How does a small protein hold on to a long, helical surface where greasy side chains lie among charged arginines? It has to cover the hydrocarbon without stranding a charge away from water. That is the problem posed by this site on a Streptomyces protein containing a type I restriction modification DNA specificity domain.

The target: MTLTDYAVDDVITLVRRPVLPEADKEYREIGIRSFGNGIFHKEPVPGHEIASKKVFRVEPNDLVFSNVFAWEGAVAIASEAEKEMIGSHRFMTYRVNGQVADARYLLPYFYGGPGLEVIRHASPGSAGRNRTLGIKTFGAKRVTLPDLAEQSRVADKLVAAMSGLDRVNSLMSHAELLHPQILASLVPGGIKEVNLSTVLIRVKRPVGLKDDTSYRFLGVRWYAKGPFVREVKQGREVAADTAYRVEDGDFIYNRLFGWKGSFGCITPELDGAHVSNEFPTFRVEASLASLEYVMLLFRVPALWESALARSSGSTPGSRNRLKEQELLAMKIPLPSLEEQAEIVRRANAIIAASRRAQWLSETSAALRRSLLNAAFAGQL

The starting design, a 63-residue minibinder that meets it with two helices: DDDDEFITEDFLEDELEKMEDKLQKAAEGVEEGSDDFKKNLDELEDFSEEYLYYLIIYAKDNR

Predicted complex (target, then binder):
Amino acid sequence: MTLTDYAVDDVITLVRRPVLPEADKEYREIGIRSFGNGIFHKEPVPGHEIASKKVFRVEPNDLVFSNVFAWEGAVAIASEAEKEMIGSHRFMTYRVNGQVADARYLLPYFYGGPGLEVIRHASPGSAGRNRTLGIKTFGAKRVTLPDLAEQSRVADKLVAAMSGLDRVNSLMSHAELLHPQILASLVPGGIKEVNLSTVLIRVKRPVGLKDDTSYRFLGVRWYAKGPFVREVKQGREVAADTAYRVEDGDFIYNRLFGWKGSFGCITPELDGAHVSNEFPTFRVEASLASLEYVMLLFRVPALWESALARSSGSTPGSRNRLKEQELLAMKIPLPSLEEQAEIVRRANAIIAASRRAQWLSETSAALRRSLLNAAFAGQL
Amino acid sequence: DDDDEFITEDFLEDELEKMEDKLQKAAEGVEEGSDDFKKNLDELEDFSEEYLYYLIIYAKDNR
Repeated sequence: MTLTDYAVDDVITLVRRPVLPEADKEYREIGIRSFGNGIFHKEPVPGHEIASKKVFRVEPNDLVFSNVFAWEGAVAIASEAEKEMIGSHRFMTYRVNGQVADARYLLPYFYGGPGLEVIRHASPGSAGRNRTLGIKTFGAKRVTLPDLAEQSRVADKLVAAMSGLDRVNSLMSHAELLHPQILASLVPGGIKEVNLSTVLIRVKRPVGLKDDTSYRFLGVRWYAKGPFVREVKQGREVAADTAYRVEDGDFIYNRLFGWKGSFGCITPELDGAHVSNEFPTFRVEASLASLEYVMLLFRVPALWESALARSSGSTPGSRNRLKEQELLAMKIPLPSLEEQAEIVRRANAIIAASRRAQWLSETSAALRRSLLNAAFAGQL
Repeated sequence: DDDDEFITEDFLEDELEKMEDKLQKAAEGVEEGSDDFKKNLDELEDFSEEYLYYLIIYAKDNR
């Protein structure tokens, strides 16, 4: 395999097509997602709203870089969908020299292959801050490319593989929309509801904090993801004099974020930890409801919306506080314990399926990186 | 064959296990430089389409 070094300016040519906006004509600006995730379209605006800045027309088959995000792989090829859309000076539109390079090879070469390091070295700035790709600096940088036949062969394989992975990701994303809907459909409707006060019993286990004793303080994740150790502090490090002990099997929530699904139950590894008074704690009346059934109800977004409707407060930080009496007044369906167990069994299977679909989506995204590495190592 | 009667939660889980297997084999093929990665990716795509189809049926059966 023969490799040739080129200046970037010999491979791609900057093309700027200035547009003088007409006041009453509509224009659409582009954006470019990082990590090779393509172009998105902004809402149309009338020309008078953009007349104060220089804008340039985008054309199909342009290789386009976002100068502020190219170092994160914000590179794309425009399609017919972007025909005659515009970009500000922050977007660099290039024509590919077809005698030297295949655009389908160059795109992944720049967003995720050896060309990404070339972009980064032409994008000066402090680490972790805005880095702007310099036109002249980038044009002078060197890239190493195989001949066109090899570029085309590799591009054919990459396009096919990436298309398959994109389809899998799209299908799993659709399944992730269905899994919550299926889960919600398992919660019984059309049966008599009861107040949560019927099945939740408020508990308080106050502890006077001792200066030299360490305490595990919990938070509760949003979206019913459960409690966790937020911090470990000695009693002298805590402004309040009192905390509240929790025990395995307790139901708890964060009063500030009930509308975000900040509900959970205490597990054996968190037994004996502590919370502030912002985390009211309850036992479930086991003769009427299982903890697992109650927790299933709080995984459903419709219940979070009901919690928001009951939330109140006088400041921006507290305006959505869900007080204990409002939680306990919420209505839930309460079938027999046997029926609850069957609902829970089915729900757990759907939850497990959702987790596996999410793992598939995340792992497919990681495989895109491996495909790029293999392609530019000559192993594809 | 008799799966025509009902799509169960266990059936959906089994389909996802097949997809996980194909994804893992595709990843292994990429790392080893094997041409088998494409075959495994094609099968993964097919299984993904089937999973969504079965999930839609399951959702309708449980309305």

Nothing here has been assayed; every structure and every effect on binding is a model's prediction.

Does the M19Y swap make a weaker binder? Prediction: yes, weaker. Met19, in the binder's first helix, rests against target Met172 and Leu360. The mutant cannot be placed with confidence, so we can only infer that a rigid ring fits less well than flexible methionine.

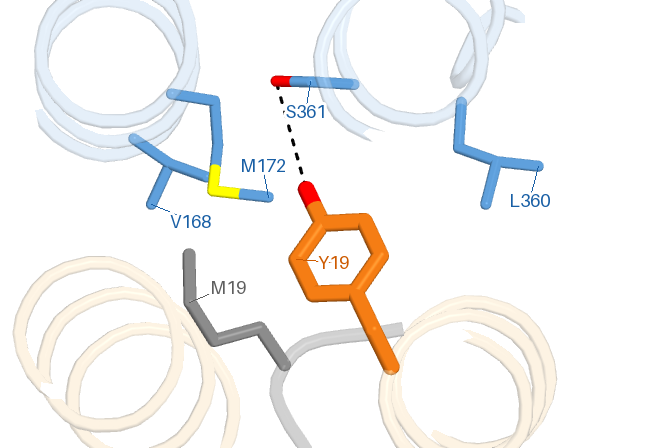
M19Y near target Met172 and Leu360, with the old side chain gray, the new one orange and target residues blue. Dashes in these pictures mark polar contacts in a single prediction; the description keeps to bonds found in a majority of the models.

What does L44K mean for binding? Prediction: decline. Leu44, in the binder's second helix, covers target Val168. Lysine yields no reliable structure, plausibly because it brings a charge to a nonpolar patch.

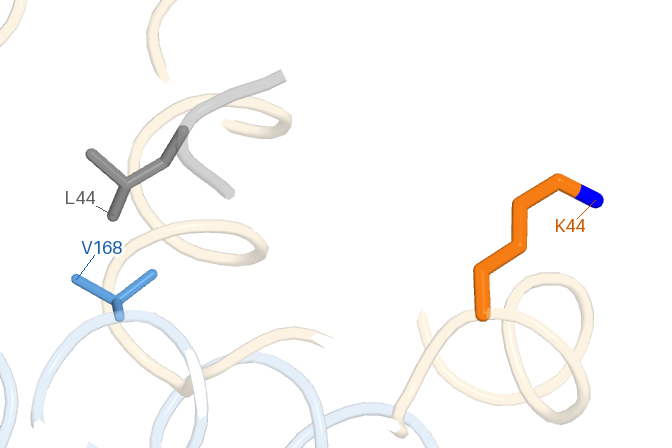
L44K, laid onto the earlier design's pose, beside target Val168.

Are E9K, A26F and L55F together an upgrade? Prediction: no, a downgrade. Binder Glu9 pairs with target Arg346, Ala26 grazes target Leu367, and Leu55 nestles among target Ala175, Leu178, His179 and Ile182. Charge reversal or crowding could be responsible, but the mutant's placement is uncertain.

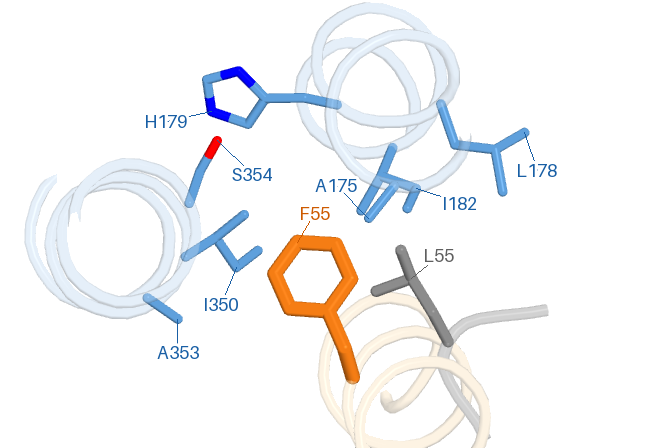
L55F among target Ala175, Leu178, His179 and Ile182.

How do L23F, L55Y and A59D change binding? Prediction: they erode it. Binder Leu23 lies against target Trp359, Leu360 and Thr363, while binder Leu55 and Ala59 share target Ile182. No dependable pose emerges; bigger rings or the new charge may disturb this packing.

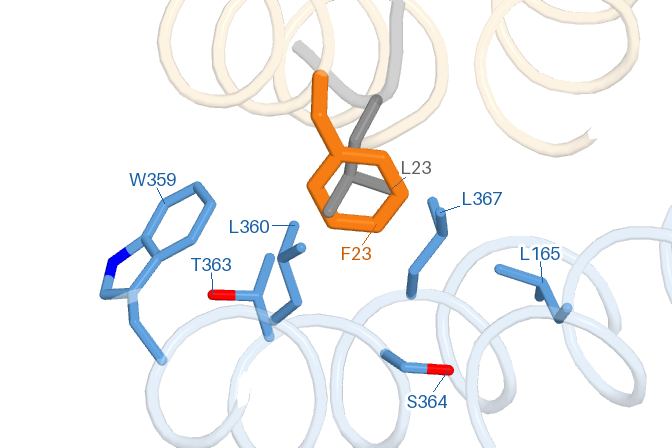
L23F near target Trp359, Leu360 and Thr363.

Does combining A27L, K38W and S48I help, hurt or do neither? Prediction: it hurts. Binder Ala27 and Lys38 only brush target Leu367 and Ala160, respectively, and Ser48 meets target Leu171. All three swaps add hydrophobic bulk, but without a trustworthy structure the cause stays open.

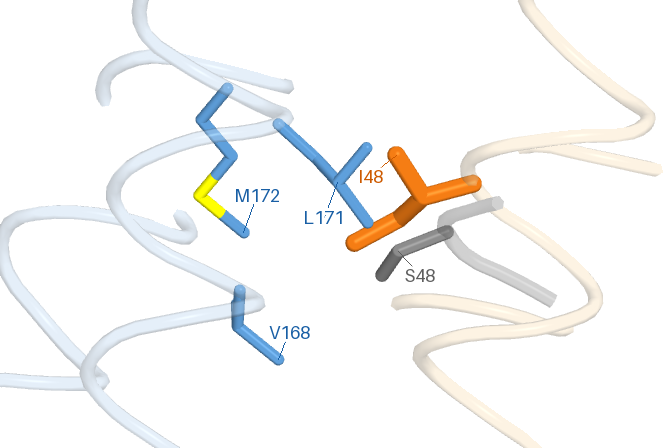
S48I near target Val168, Leu171 and Met172.

Might D35Y weaken the binder? Prediction: yes, it does. Asp35, in a binder loop, hardly reaches target Lys157, and the mutant has no clear pose. Lost charge attraction is possible, though so faint a contact explains little.

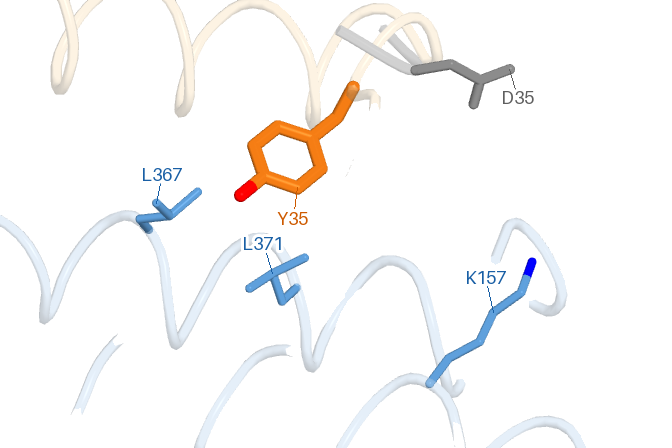
D35Y with target Lys157, Leu367 and Leu371.

Which word sums up binding after E49M, Y51F and L55I? Prediction: decline. The swaps remove the carboxylate that pairs with target Arg167, drop the hydroxyl of a tyrosine hydrogen-bonded to target His179, and reshape the side chain against target Ile182. Any could matter, and the new arrangement is unresolved.

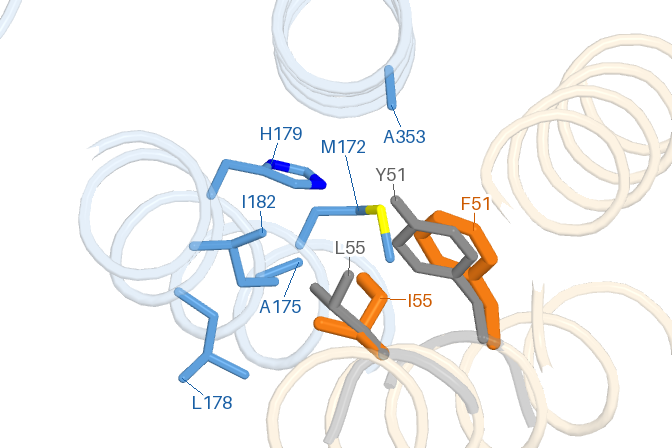
L55I and Y51F, laid onto the earlier design's pose, near target Ala175, His179 and Ile182.

Is the mutant with M19I, L23E and L52Y a step up? Prediction: no, a step down. Binder Met19 and Leu23 both touch target Leu360, and Leu52 lies on target His174 and Ala175. A charge in place of Leu23 is a reasonable suspect, but there is no firm pose to check.

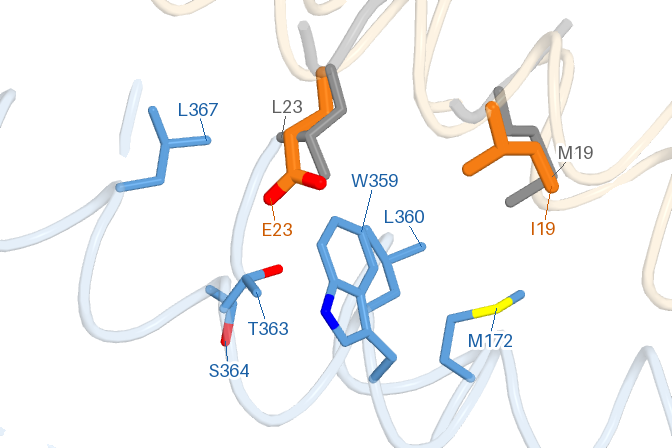
L23E and M19I near target Met172, Trp359 and Leu360.

Briefly, what does L44F do to binding? Prediction: it boosts it greatly. Phenylalanine keeps the contact with target Val168 and also reaches target Ser364. Elsewhere, binder Leu16, Leu23 and Glu45 gain packing on target Ala357, Ser364 and Val168, respectively, while binder Ser48 and Glu49 leave target Leu171. Set beside the lysine result, this suggests a nonpolar space that leucine only partly fills. This mutant replaces the start as the best design so far.

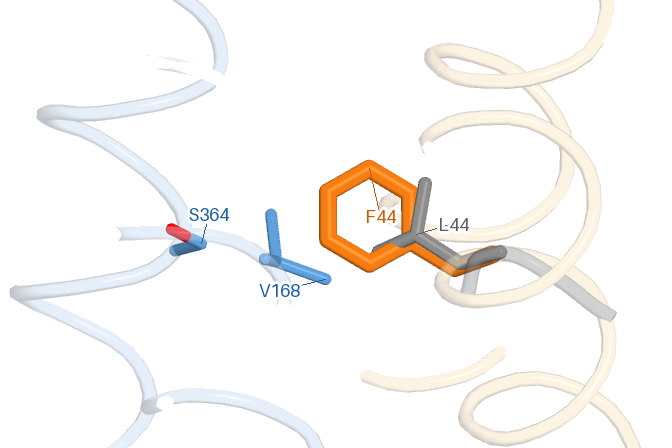
L44F with target Val168 and Ser364.

Are L23F, K38E and A59S helpful, harmful or neutral together? Prediction: very harmful. Binder Leu23 now sits against target Leu360, Thr363 and Ser364, with Lys38 skimming target Ala160 and Ala59 on target Ile182. The mutant finds no convincing placement. A ring at position 23 may crowd the interface, although that swap is not isolated.

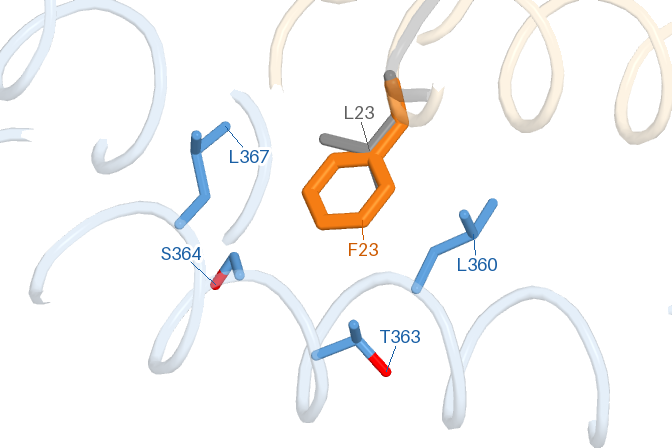
L23F near target Leu360, Thr363 and Ser364.

Would F6R, E17D and A59Y give a weaker binder? Prediction: no, a stronger one. Where alanine meets only target Ile182, Tyr59 also covers target Leu178, Gln181 and Ser185 and hydrogen-bonds to that glutamine. Binder Asp17 turns a glancing contact with target Arg356 into a salt bridge. Position 6 has no steady partner before or after, and binder Tyr51 loses its packing on target His179. The ring and the salt bridge may both contribute, and all three swaps are kept.

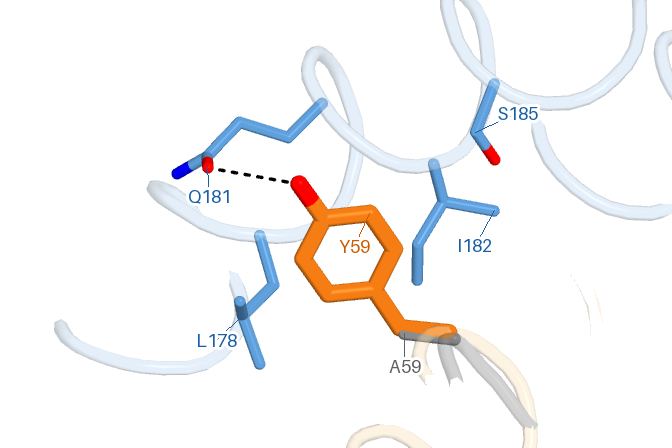
A59Y with target Leu178, Gln181, Ile182 and Ser185.

What is the verdict on A27K, F37M and S48A? Prediction: improvement. Binder Lys27 settles on target Leu367, which alanine scarcely reaches; remember that lysine has a long hydrocarbon stem. Met37 retains target Leu371, though in this comparison not Leu380, and Ala48 touches target Val168 as serine does. Binder Tyr51 regains packing on target Ala175 and His179, while Leu41 loses target Leu165. The credit cannot be divided, and all three carry forward.

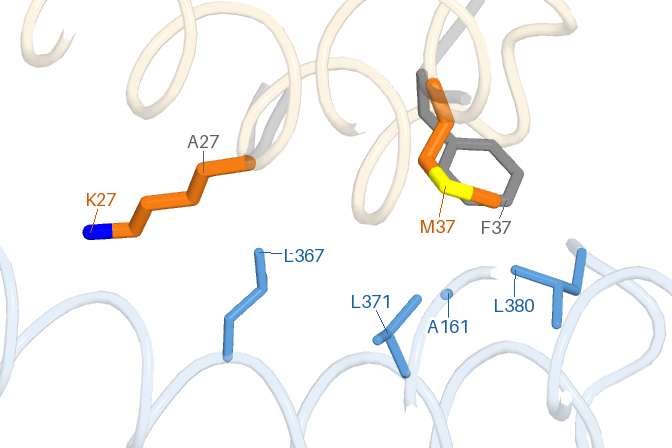
F37M and A27K near target Leu367, Leu371 and Leu380.

Do E15Y, K38L, E45K and L52Y upgrade the best design so far? Prediction: yes, they do. Binder Leu38 meets target Lys157 and Ala161, where lysine has no lasting contact. Lys45 stays against target Arg167 and Val168 but gives up the salt bridge, Tyr52 keeps leucine's contacts with target Leu171, His174 and Ala175, and position 15 remains unengaged. Binder Leu41 and Glu49 recover packing as Leu23 and Tyr51 lose some. Added nonpolar coverage may outweigh the losses, and all four swaps stay.

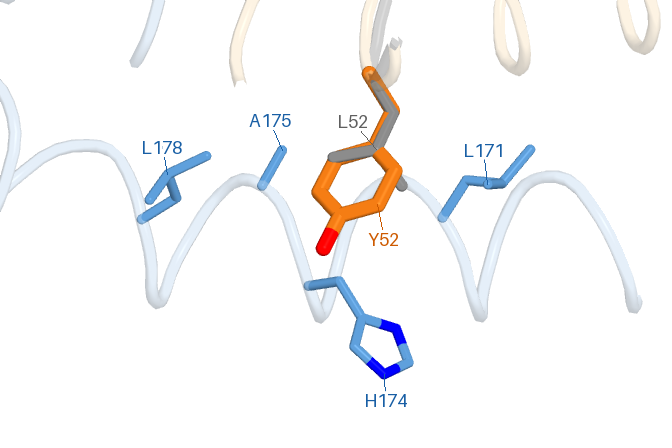
L52Y near target Leu171, His174 and Ala175.

Does E9R loosen the binder's hold? Prediction: yes, it binds more weakly. Glu9 forms salt bridges with target Arg345 and Arg346, whereas arginine keeps only the contact with target Ala349. Binder Tyr59 also slips off target Ser185. Trading attraction for repulsion is the likely cost.

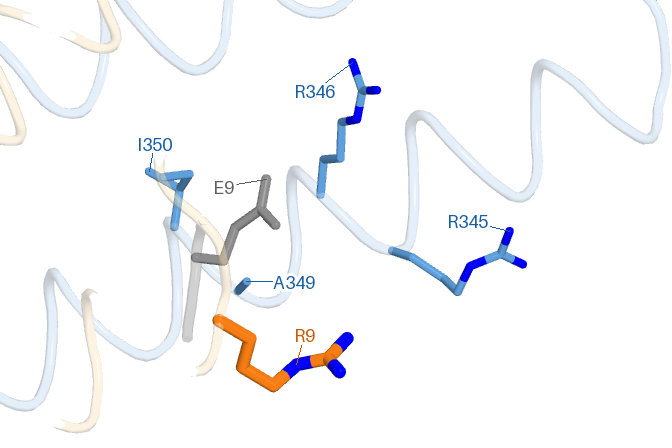
E9R near target Arg345, Arg346 and Ala349.

What effect does E31G have on binding? Prediction: negligible. Glu31 has no steady partner, and glycine just brushes target Ala374 and Gln379. Binder Gly33 gains a backbone hydrogen bond to target Gln379, and Asp35 a salt bridge to target Lys157. These bring no clear benefit, perhaps because glycine adds flexibility, and the swap is left behind.

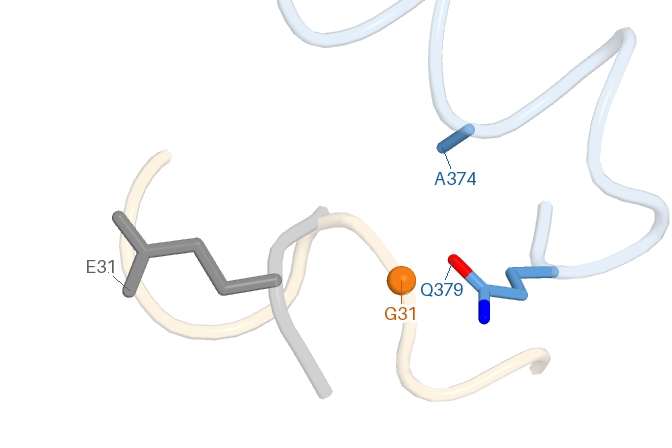
E31G near target Ala374 and Gln379.

Is L55E an upgrade for binding? Prediction: no, a severe downgrade. Leucine's packing on target Ala175, Leu178, His179 and Ile182 gives way to a hydrogen bond with that histidine. Binder Tyr51 loses its own bond to the histidine and Met19 leaves target Met172. Gains elsewhere, including a salt bridge from binder Glu13 to target Arg356, do not compensate. A carboxylate probably pays dearly for shedding water in this largely nonpolar patch.

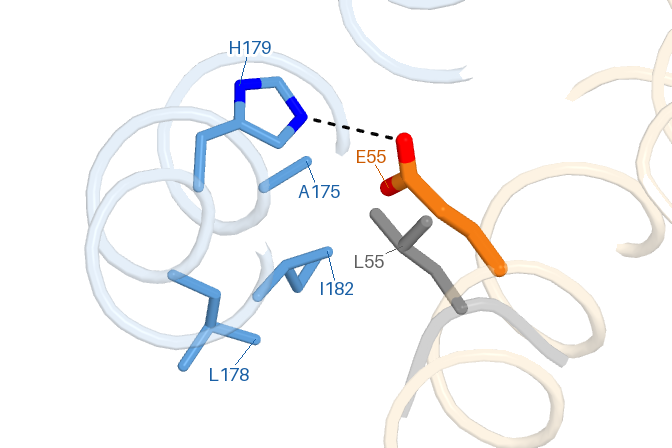
L55E among target Ala175, Leu178, His179 and Ile182.

The best design overall, predicted to bind far better than the start, carries F6R, E15Y, E17D, A27K, F37M, K38L, L44F, E45K, S48A, L52Y and A59Y.

Its sequence: DDDDERITEDFLEDYLDKMEDKLQKAKEGVEEGSDDMLKNLDEFKDFAEEYYYYLIIYYKDNR

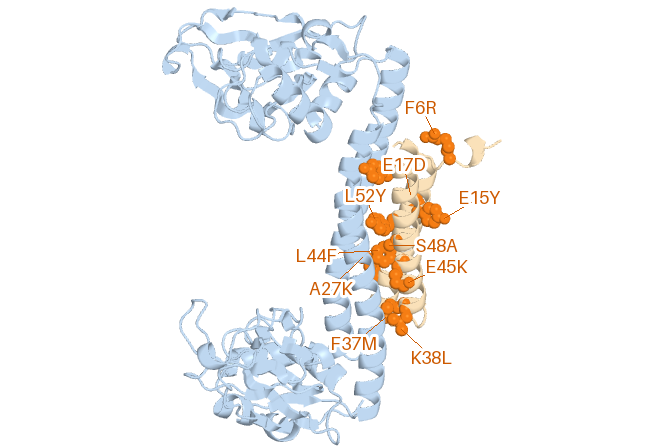
The final complex, with the target pale blue, the binder pale orange and side chains that differ from the start as orange spheres.

So what does this target want from a binder? The predictions favor a long nonpolar face edged with acids. The clearest evidence comes from single swaps: phenylalanine at binder position 44 spanning target Val168 and Ser364, leucine at 55 beside target Ile182, methionine at 19 against target Met172 and Leu360, and glutamate at 9 facing target Arg345 and Arg346. Binder Tyr59, Leu38 and Lys27 extend the packing, and Asp17 joins Glu20 at target Arg356, though those swaps are favored only as members of groups.

The predictions argue against lysine at binder position 44, glutamate at 55, a positive charge at 9, and tyrosine at 19 or 35. More tentatively, they favor keeping binder Leu23, since every combination that replaces it fares worse.